Tuning a nanobody against the response regulator PhoB

One lysine distinguishes this binding site, lying between a run of acidic residues and a hydrophobic patch. The target is PhoB, an OmpR-family phosphate regulon response regulator from the Patescibacteria group, possibly just one domain of it. All structures and outcomes here are computed, not measured.

Target sequence: MTDTRFILVAEDDPVLKNLLGHTFAGKYQTLYASNGQEALDLFEANKPAAVLLDLMMPGVDGFAVIEGIRKRTDEYKGVPIIVVSNLGQQKDIDRAKTLGANEYLVKAEVSVEEIVAKIESVLQGTTPAV

Starting nanobody: QVQLVESGGGSVQPGESLRLSCQASGRVSSNFAMAWYRQAPGKQRELVARIIADGRANYGDSAWGRFTISRDNTRNTVYLQMTSLNVEDTAVYYCNGDEIIPTGTYRFNVYWGRGTQVTVSS

The two are predicted to dock like this:
Amino acid sequence: MTDTRFILVAEDDPVLKNLLGHTFAGKYQTLYASNGQEALDLFEANKPAAVLLDLMMPGVDGFAVIEGIRKRTDEYKGVPIIVVSNLGQQKDIDRAKTLGANEYLVKAEVSVEEIVAKIESVLQGTTPAV
Amino acid sequence: QVQLVESGGGSVQPGESLRLSCQASGRVSSNFAMAWYRQAPGKQRELVARIIADGRANYGDSAWGRFTISRDNTRNTVYLQMTSLNVEDTAVYYCNGDEIIPTGTYRFNVYWGRGTQVTVSS
């Protein structure tokens, strides 16, 4: 049986979504959100094991998604959140980490393979809730 | 190498309209996304609008309902039509582009223009 844990991907880039879907096919299930409100709805419905998040989503900004997850009162408040963004200013990085992001990856500074490796690392470090 | 060149900035009065354009020079991929960001003095740079290659557009909160992003893929040009401008819209507006290309590994290419000043004052 494959691992039934979900990876929530709140990102609208179709190439990145395709690469992630291919990479994780048969290992994990990926859920795709096209906006911040959909990300929060999918999080509530599916309790993913990790979140990959673009800060610049329509509707509900990515900072609000981080805050919404970290305000939970259950064990899912601690889910690993990896941010990916075009914004590389220290103020944006600091704000995301203060709100509770575990990692902040600037698109200009990383490869897609490095994003994949970060996701796999956090998944191997988590224990499914019972 | 891709270069982004903005134009159309200037000084206007509150309630007026302005149209920004940004042309990408050089070869871009079929998944090239383009965006407008802005930065007012002392503020963080913020997303105004983003348009992906298939034409779907997303807007930041400050732009919604007043600004329209569009693109001309034959000229690799993105536009921002701004209406009902107010003094809070005073900022440097930056063109942004990004794409994922396979150059050994899959990497993001991220481009920024030099910016164009928009000033709204009575």

Numbering runs sequentially along each chain, without an antibody scheme. The nanobody's CDR3 covers the target's lysine, Lys107, and the patch formed by Val15, Leu16, Leu19, Val112 and Ile115. The acidic run is Glu11, Asp12 and Asp13. Mutations are always in the binder, and each mutant is built from and compared with the working design, the best so far.

R107M replaces a CDR3 arginine that rests against the target's Ser111. The mutant ranks lower, and its position on the target is uncertain. Methionine is long but uncharged, so the charge may matter near the target's acidic residues.

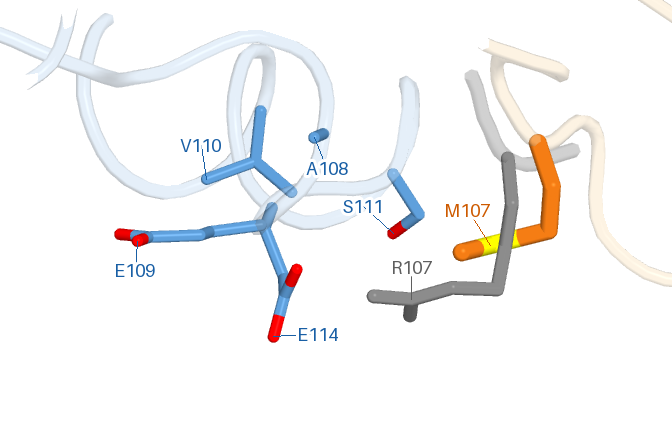
R107M beside the target's Glu109, Ser111 and Glu114, with the old side chain gray, the new one orange and target residues blue. The close-ups each come from a single predicted structure, whose polar contacts are dashed; only those that persist from model to model count as bonds in the text.

N58F+E99Q+Y106F alters both CDR2 and CDR3. Asn58 hydrogen-bonds to the target's Asp12 and touches Pro58, while Glu99 has no steady partner. Tyr106 lies against the target's Leu19, Val112 and Glu113, its backbone hydrogen-bonding to the latter two. Affinity is expected to fall sharply. No reliable binding mode emerges, and the responsible mutation cannot be identified.

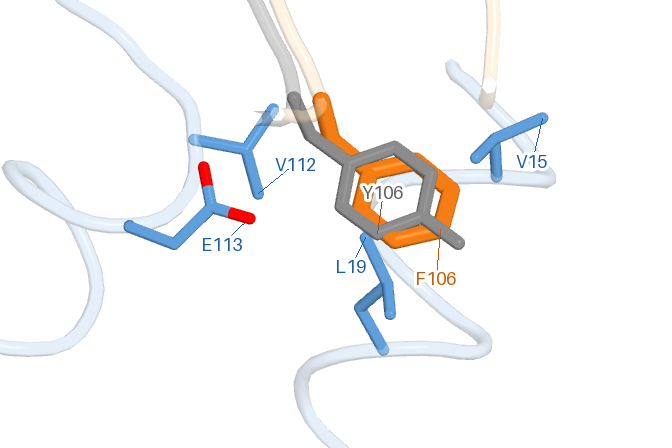
Y106F with the target's Val15, Leu19, Val112 and Glu113.

R50T+Y106D+F108Y changes Tyr106 along with Arg50, which sits near the like charge of the target's Lys107, and Phe108, which contacts the target's Leu16, Lys107, Val112 and Ile115. This mutant ranks far lower and cannot be placed reliably. A carboxylate and a hydroxyl on the hydrophobic patch may outweigh any relief from repulsion.

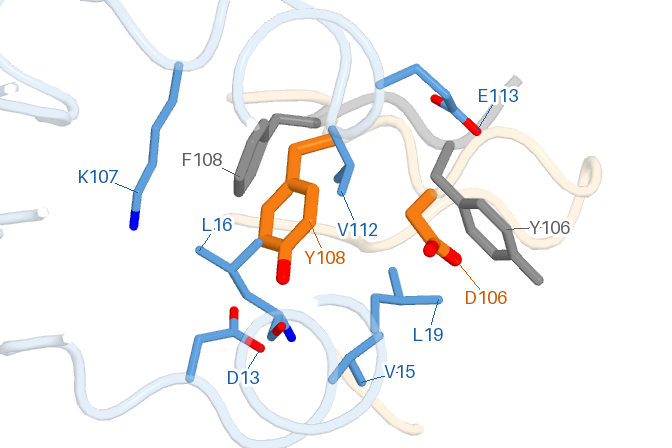
F108Y and Y106D, laid onto the earlier design's pose, near the target's Leu16, Leu19, Lys107 and Val112.

N96K+I100K+Y106R adds positive charges. Besides Tyr106, it replaces Asn96, which grazes the target's Asn86, and Ile100, which covers Val15, Leu16 and Val112. The combination is expected to reduce affinity greatly, and its docking is unresolved. Burying charges against nonpolar side chains is a plausible cause.

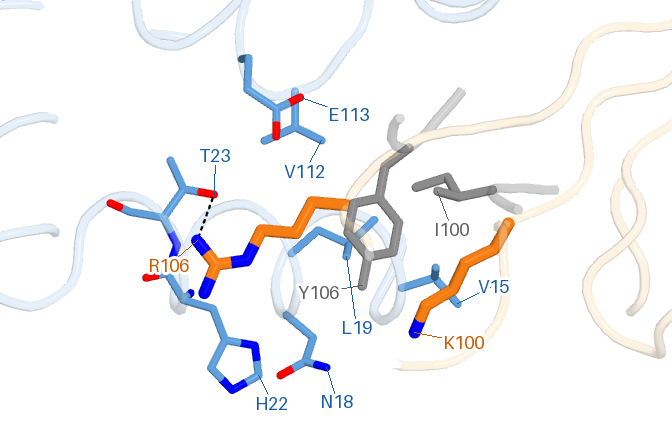
Y106R and I100K near the target's Val15, Leu19, Val112 and Glu113.

In I52R+N58S+D98E, Ile52 has no steady contact, Asn58 meets the target's Asp12 and Pro58, and Asp98 hydrogen-bonds to Asn86 while sitting near the like-charged Asp13. The mutant ranks higher and becomes the working design. Arg52 forms salt bridges with the target's Glu11, Asp12 and Asp13, and Ser58 retains only the Pro58 contact. The longer Glu98 keeps the hydrogen bond and pairs with the target's Lys107, though it remains near acidic residues. The binder's Arg50 now pairs with the target's Asp54. Better charge matching probably helps, but the credit belongs to the set.

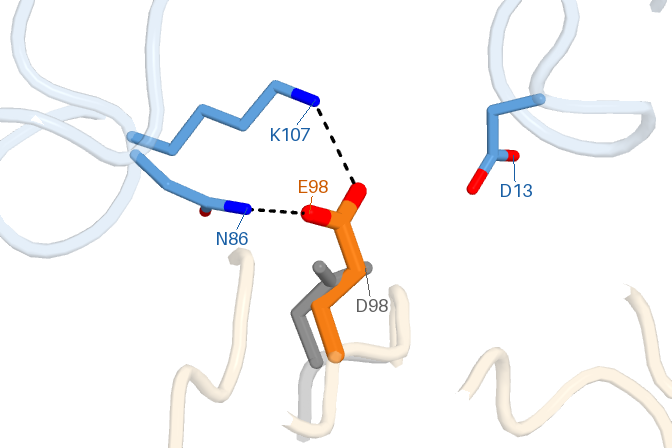
D98E with the target's Asp13, Asn86 and Lys107.

I100P replaces the isoleucine now touching the target's Asp13, Val15, Leu16 and Val112. A large loss of affinity is expected, and the model finds no dependable arrangement. Proline offers less hydrophobic reach and may distort CDR3.

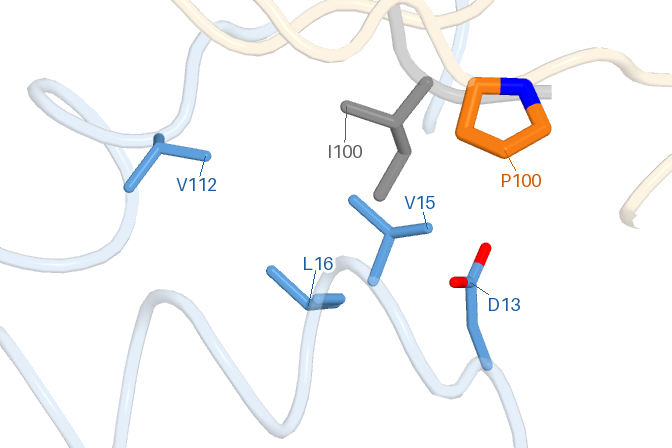
I100P with the target's Asp13, Val15, Leu16 and Val112.

R52G+S58T+Y106D changes the arginine on the acidic run, the serine on the target's Pro58 and the tyrosine on Leu19 and Val112. It ranks far lower. Gly52 has no lasting contact, although Thr58 hydrogen-bonds to the target's Asp12. Asp106 holds on to Val112 but loses Leu19 and the bond to Glu113. Losing both salt bridges and hydrophobic cover probably explains the drop.

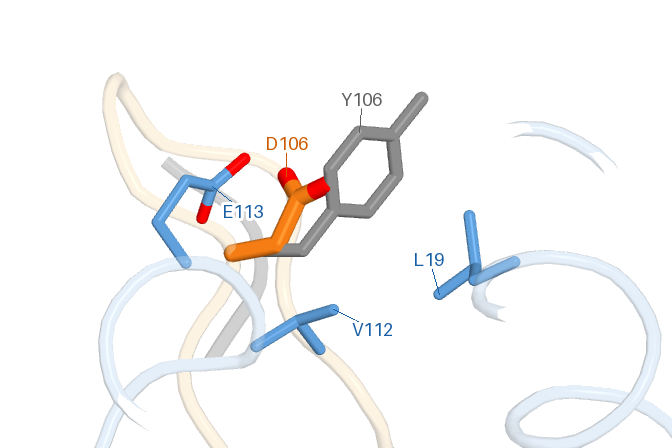
Y106D with the target's Leu19, Val112 and Glu113.

F108I exchanges the ring lying on the target's Lys107 and Ile115 for a branched side chain. This is expected to reduce affinity substantially. Ile108 still touches Lys107 but misses Ile115, and the binder's Arg50 and Arg52 lose their links to the target's Asp54 and Glu11, respectively. Hydrophobicity alone seems insufficient without the ring's reach and shape.

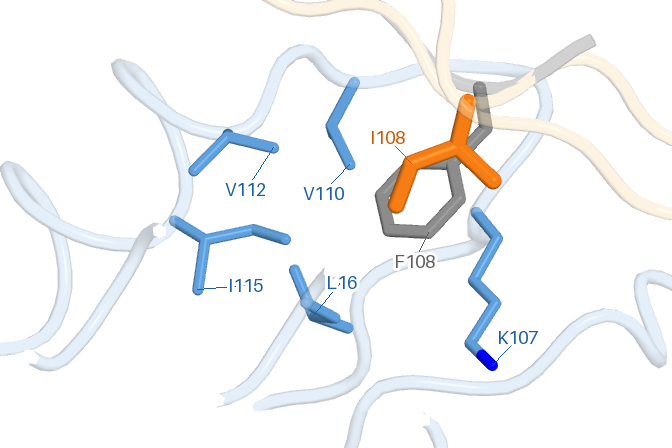
F108I among the target's Leu16, Lys107, Val112 and Ile115.

R52T+S58F+Y106F again alters the residues facing the target's acidic run, Pro58 and Leu19. The mutant ranks far lower, with no trustworthy placement. Phenylalanines at binder positions 58 and 106 have so far only appeared together, so their effects cannot be separated.

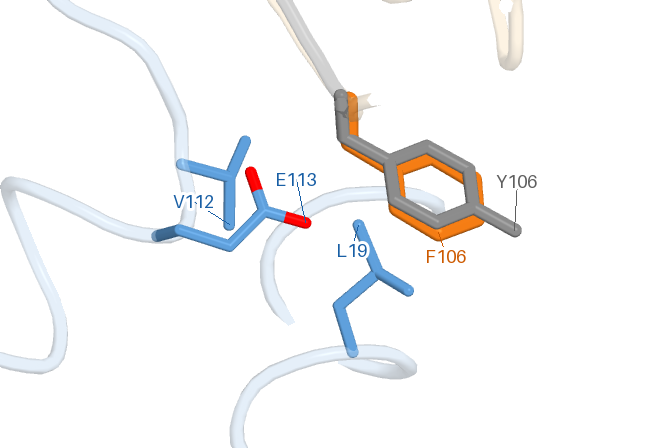
Y106F with the target's Leu19, Val112 and Glu113.

S58R+N96G+E98Y replaces Ser58 on the target's Pro58, Asn96 at the edge of Asn86, and Glu98, the partner of Asn86 and Lys107. Expected affinity drops steeply, and the complex is poorly defined. Tyrosine cannot form a salt bridge with the lysine, which may contribute.

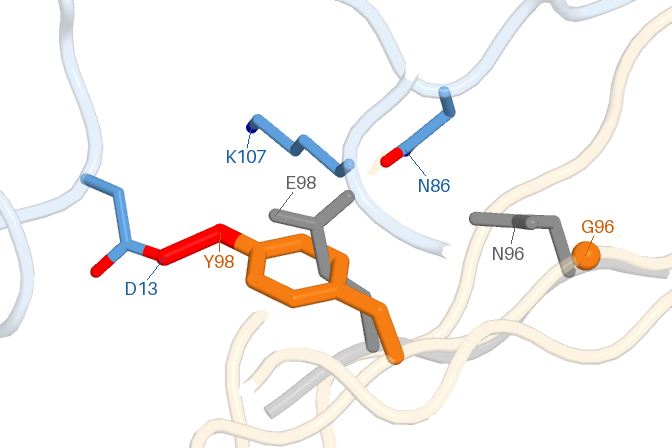
E98Y and N96G near the target's Asp13, Asn86 and Lys107.

R52W+R107H+F108M changes the binder's contacts with the acidic run, with Ser111, and with Lys107 and Ile115. It ranks lower. Trp52 lies on the target's Asp12, Asp13 and Pro14 without salt bridges, and His107 has no steady partner. Met108 reaches the target's Leu16, Lys107, Val110 and Ile115. The flexible methionine may partly substitute for the ring, with the lost arginines a likely cost.

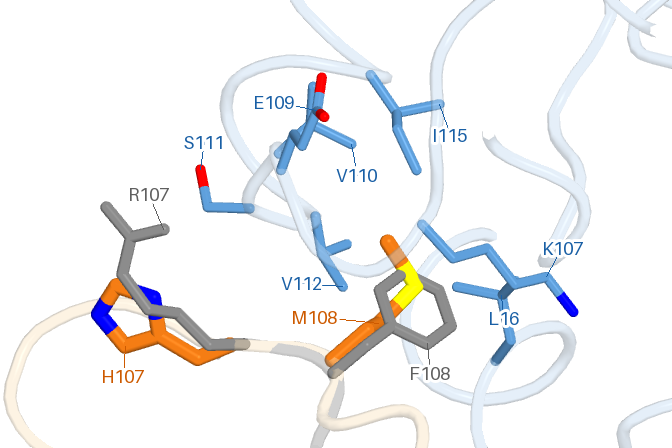
F108M and R107H near the target's Leu16, Lys107, Ser111 and Ile115.

V110I adds a carbon to the binder valine touching the target's Asn86, Lys107 and Ala108. It is expected to enhance affinity and is carried into the working design. Ile110 keeps the same partners, while the binder's Phe108 regains contact with Val112. The extra bulk probably gives a snugger fit.

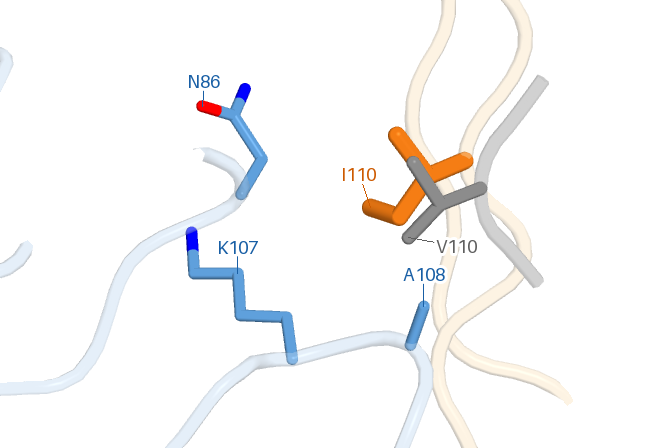
V110I with the target's Asn86, Lys107 and Ala108.

I100T puts a smaller, polar residue where isoleucine touches the target's Asp13, Val15, Leu16 and Val112. The mutant ranks far lower. Thr100 hydrogen-bonds to Asp13 and keeps Val15, but loses Leu16 and Val112, and the binder's Arg52 no longer pairs with Asp13. As lysine and proline also suggest, this position seems to need a substantial nonpolar side chain.

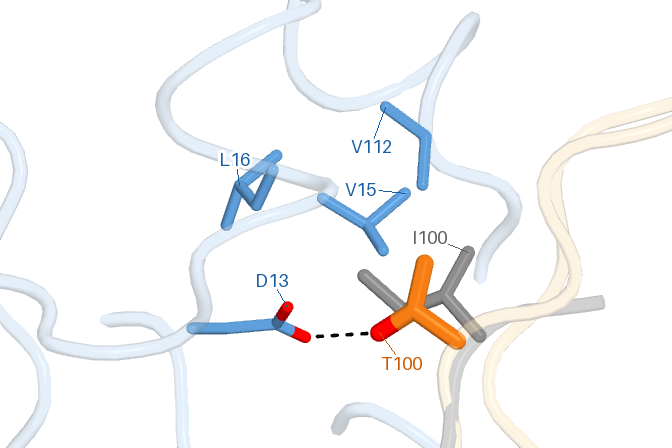
I100T with the target's Asp13, Val15, Leu16 and Val112.

R52T, on its own, removes the arginine now paired with the target's Asp12 and Asp13. It is expected to reduce affinity. Thr52 only brushes Asp12 and Pro14, although the binder's Arg56 gains a hydrogen bond to the Asp12 backbone. This isolates a benefit of Arg52, probably its charge and reach. The milder drop suggests that R52T alone did not cause the large loss with R52T+S58F+Y106F.

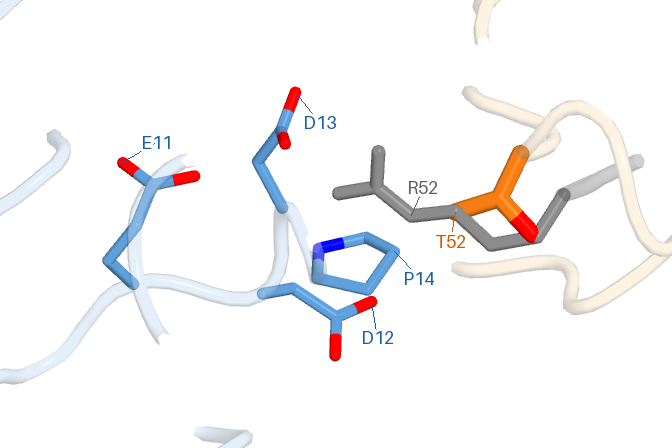
R52T with the target's Glu11, Asp12, Asp13 and Pro14.

F108P replaces the ring now contacting the target's Lys107, Val112 and Ile115. It ranks far lower, and no clear binding geometry is predicted. Proline probably leaves that space unfilled and may also bend the backbone.

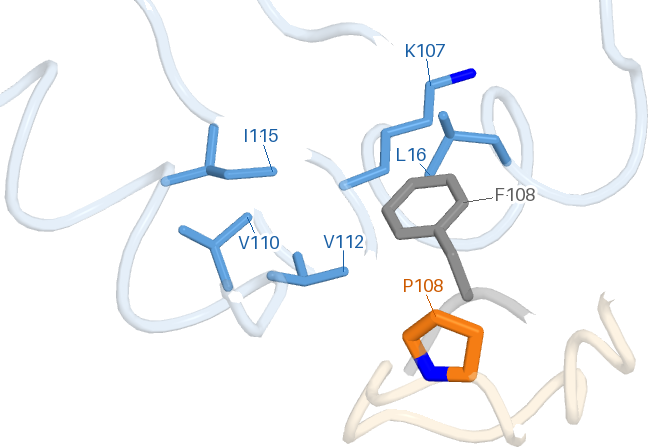
F108P among the target's Leu16, Lys107, Val112 and Ile115.

In D54S+T105P+Y106W, the binder's Asp54 has no steady contact, Thr105 touches the target's Glu113, and Tyr106 covers Val15, Leu19 and Val112. The mutant ranks higher and becomes the working design. Ser54 stays clear of the target, Pro105 skims Ser111 and Glu113, and Trp106 keeps the tyrosine's partners and backbone hydrogen bonds. The contacts do not explain the gain. A broader ring, a stiffer loop or one less negative charge could each contribute.

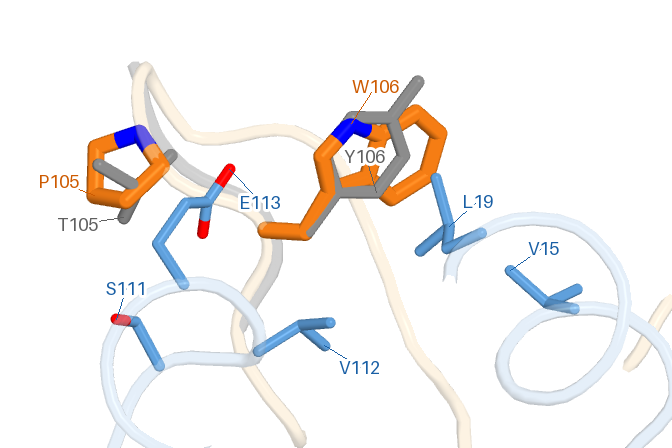
Y106W and T105P near the target's Val15, Leu19, Val112 and Glu113.

This is the best design overall, carrying I52R+D54S+N58S+D98E+T105P+Y106W+V110I. It ranks far higher than the starting nanobody, and its interface is predicted with confidence.

Final nanobody: QVQLVESGGGSVQPGESLRLSCQASGRVSSNFAMAWYRQAPGKQRELVARIRASGRASYGDSAWGRFTISRDNTRNTVYLQMTSLNVEDTAVYYCNGEEIIPTGPWRFNIYWGRGTQVTVSS

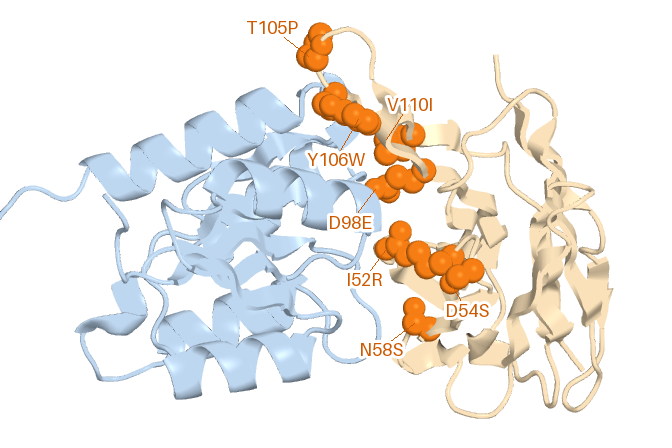
The final complex, with the target pale blue, the binder pale orange and side chains that differ from the start as orange spheres.

Against this target, the predictions favor a hydrophobic CDR3 flanked by matched charges. Binder Ile100 covers the target's Val15 and Leu16. A large aromatic at binder position 106 covers Leu19 and Val112, with its backbone bonded to Val112 and Glu113. Binder Phe108 reaches Ile115, and Ile110 fits against Asn86, Lys107 and Ala108. Arginine is preferred at binder position 52, facing the acidic run, and at 107, beside Ser111. Glutamate at binder position 98 and serine at 58 also appear suitable, though neither was tested alone. The predictions argue against proline or polar side chains at binder position 100, charges at 106, smaller replacements for Phe108, and removing Arg52 or Arg107.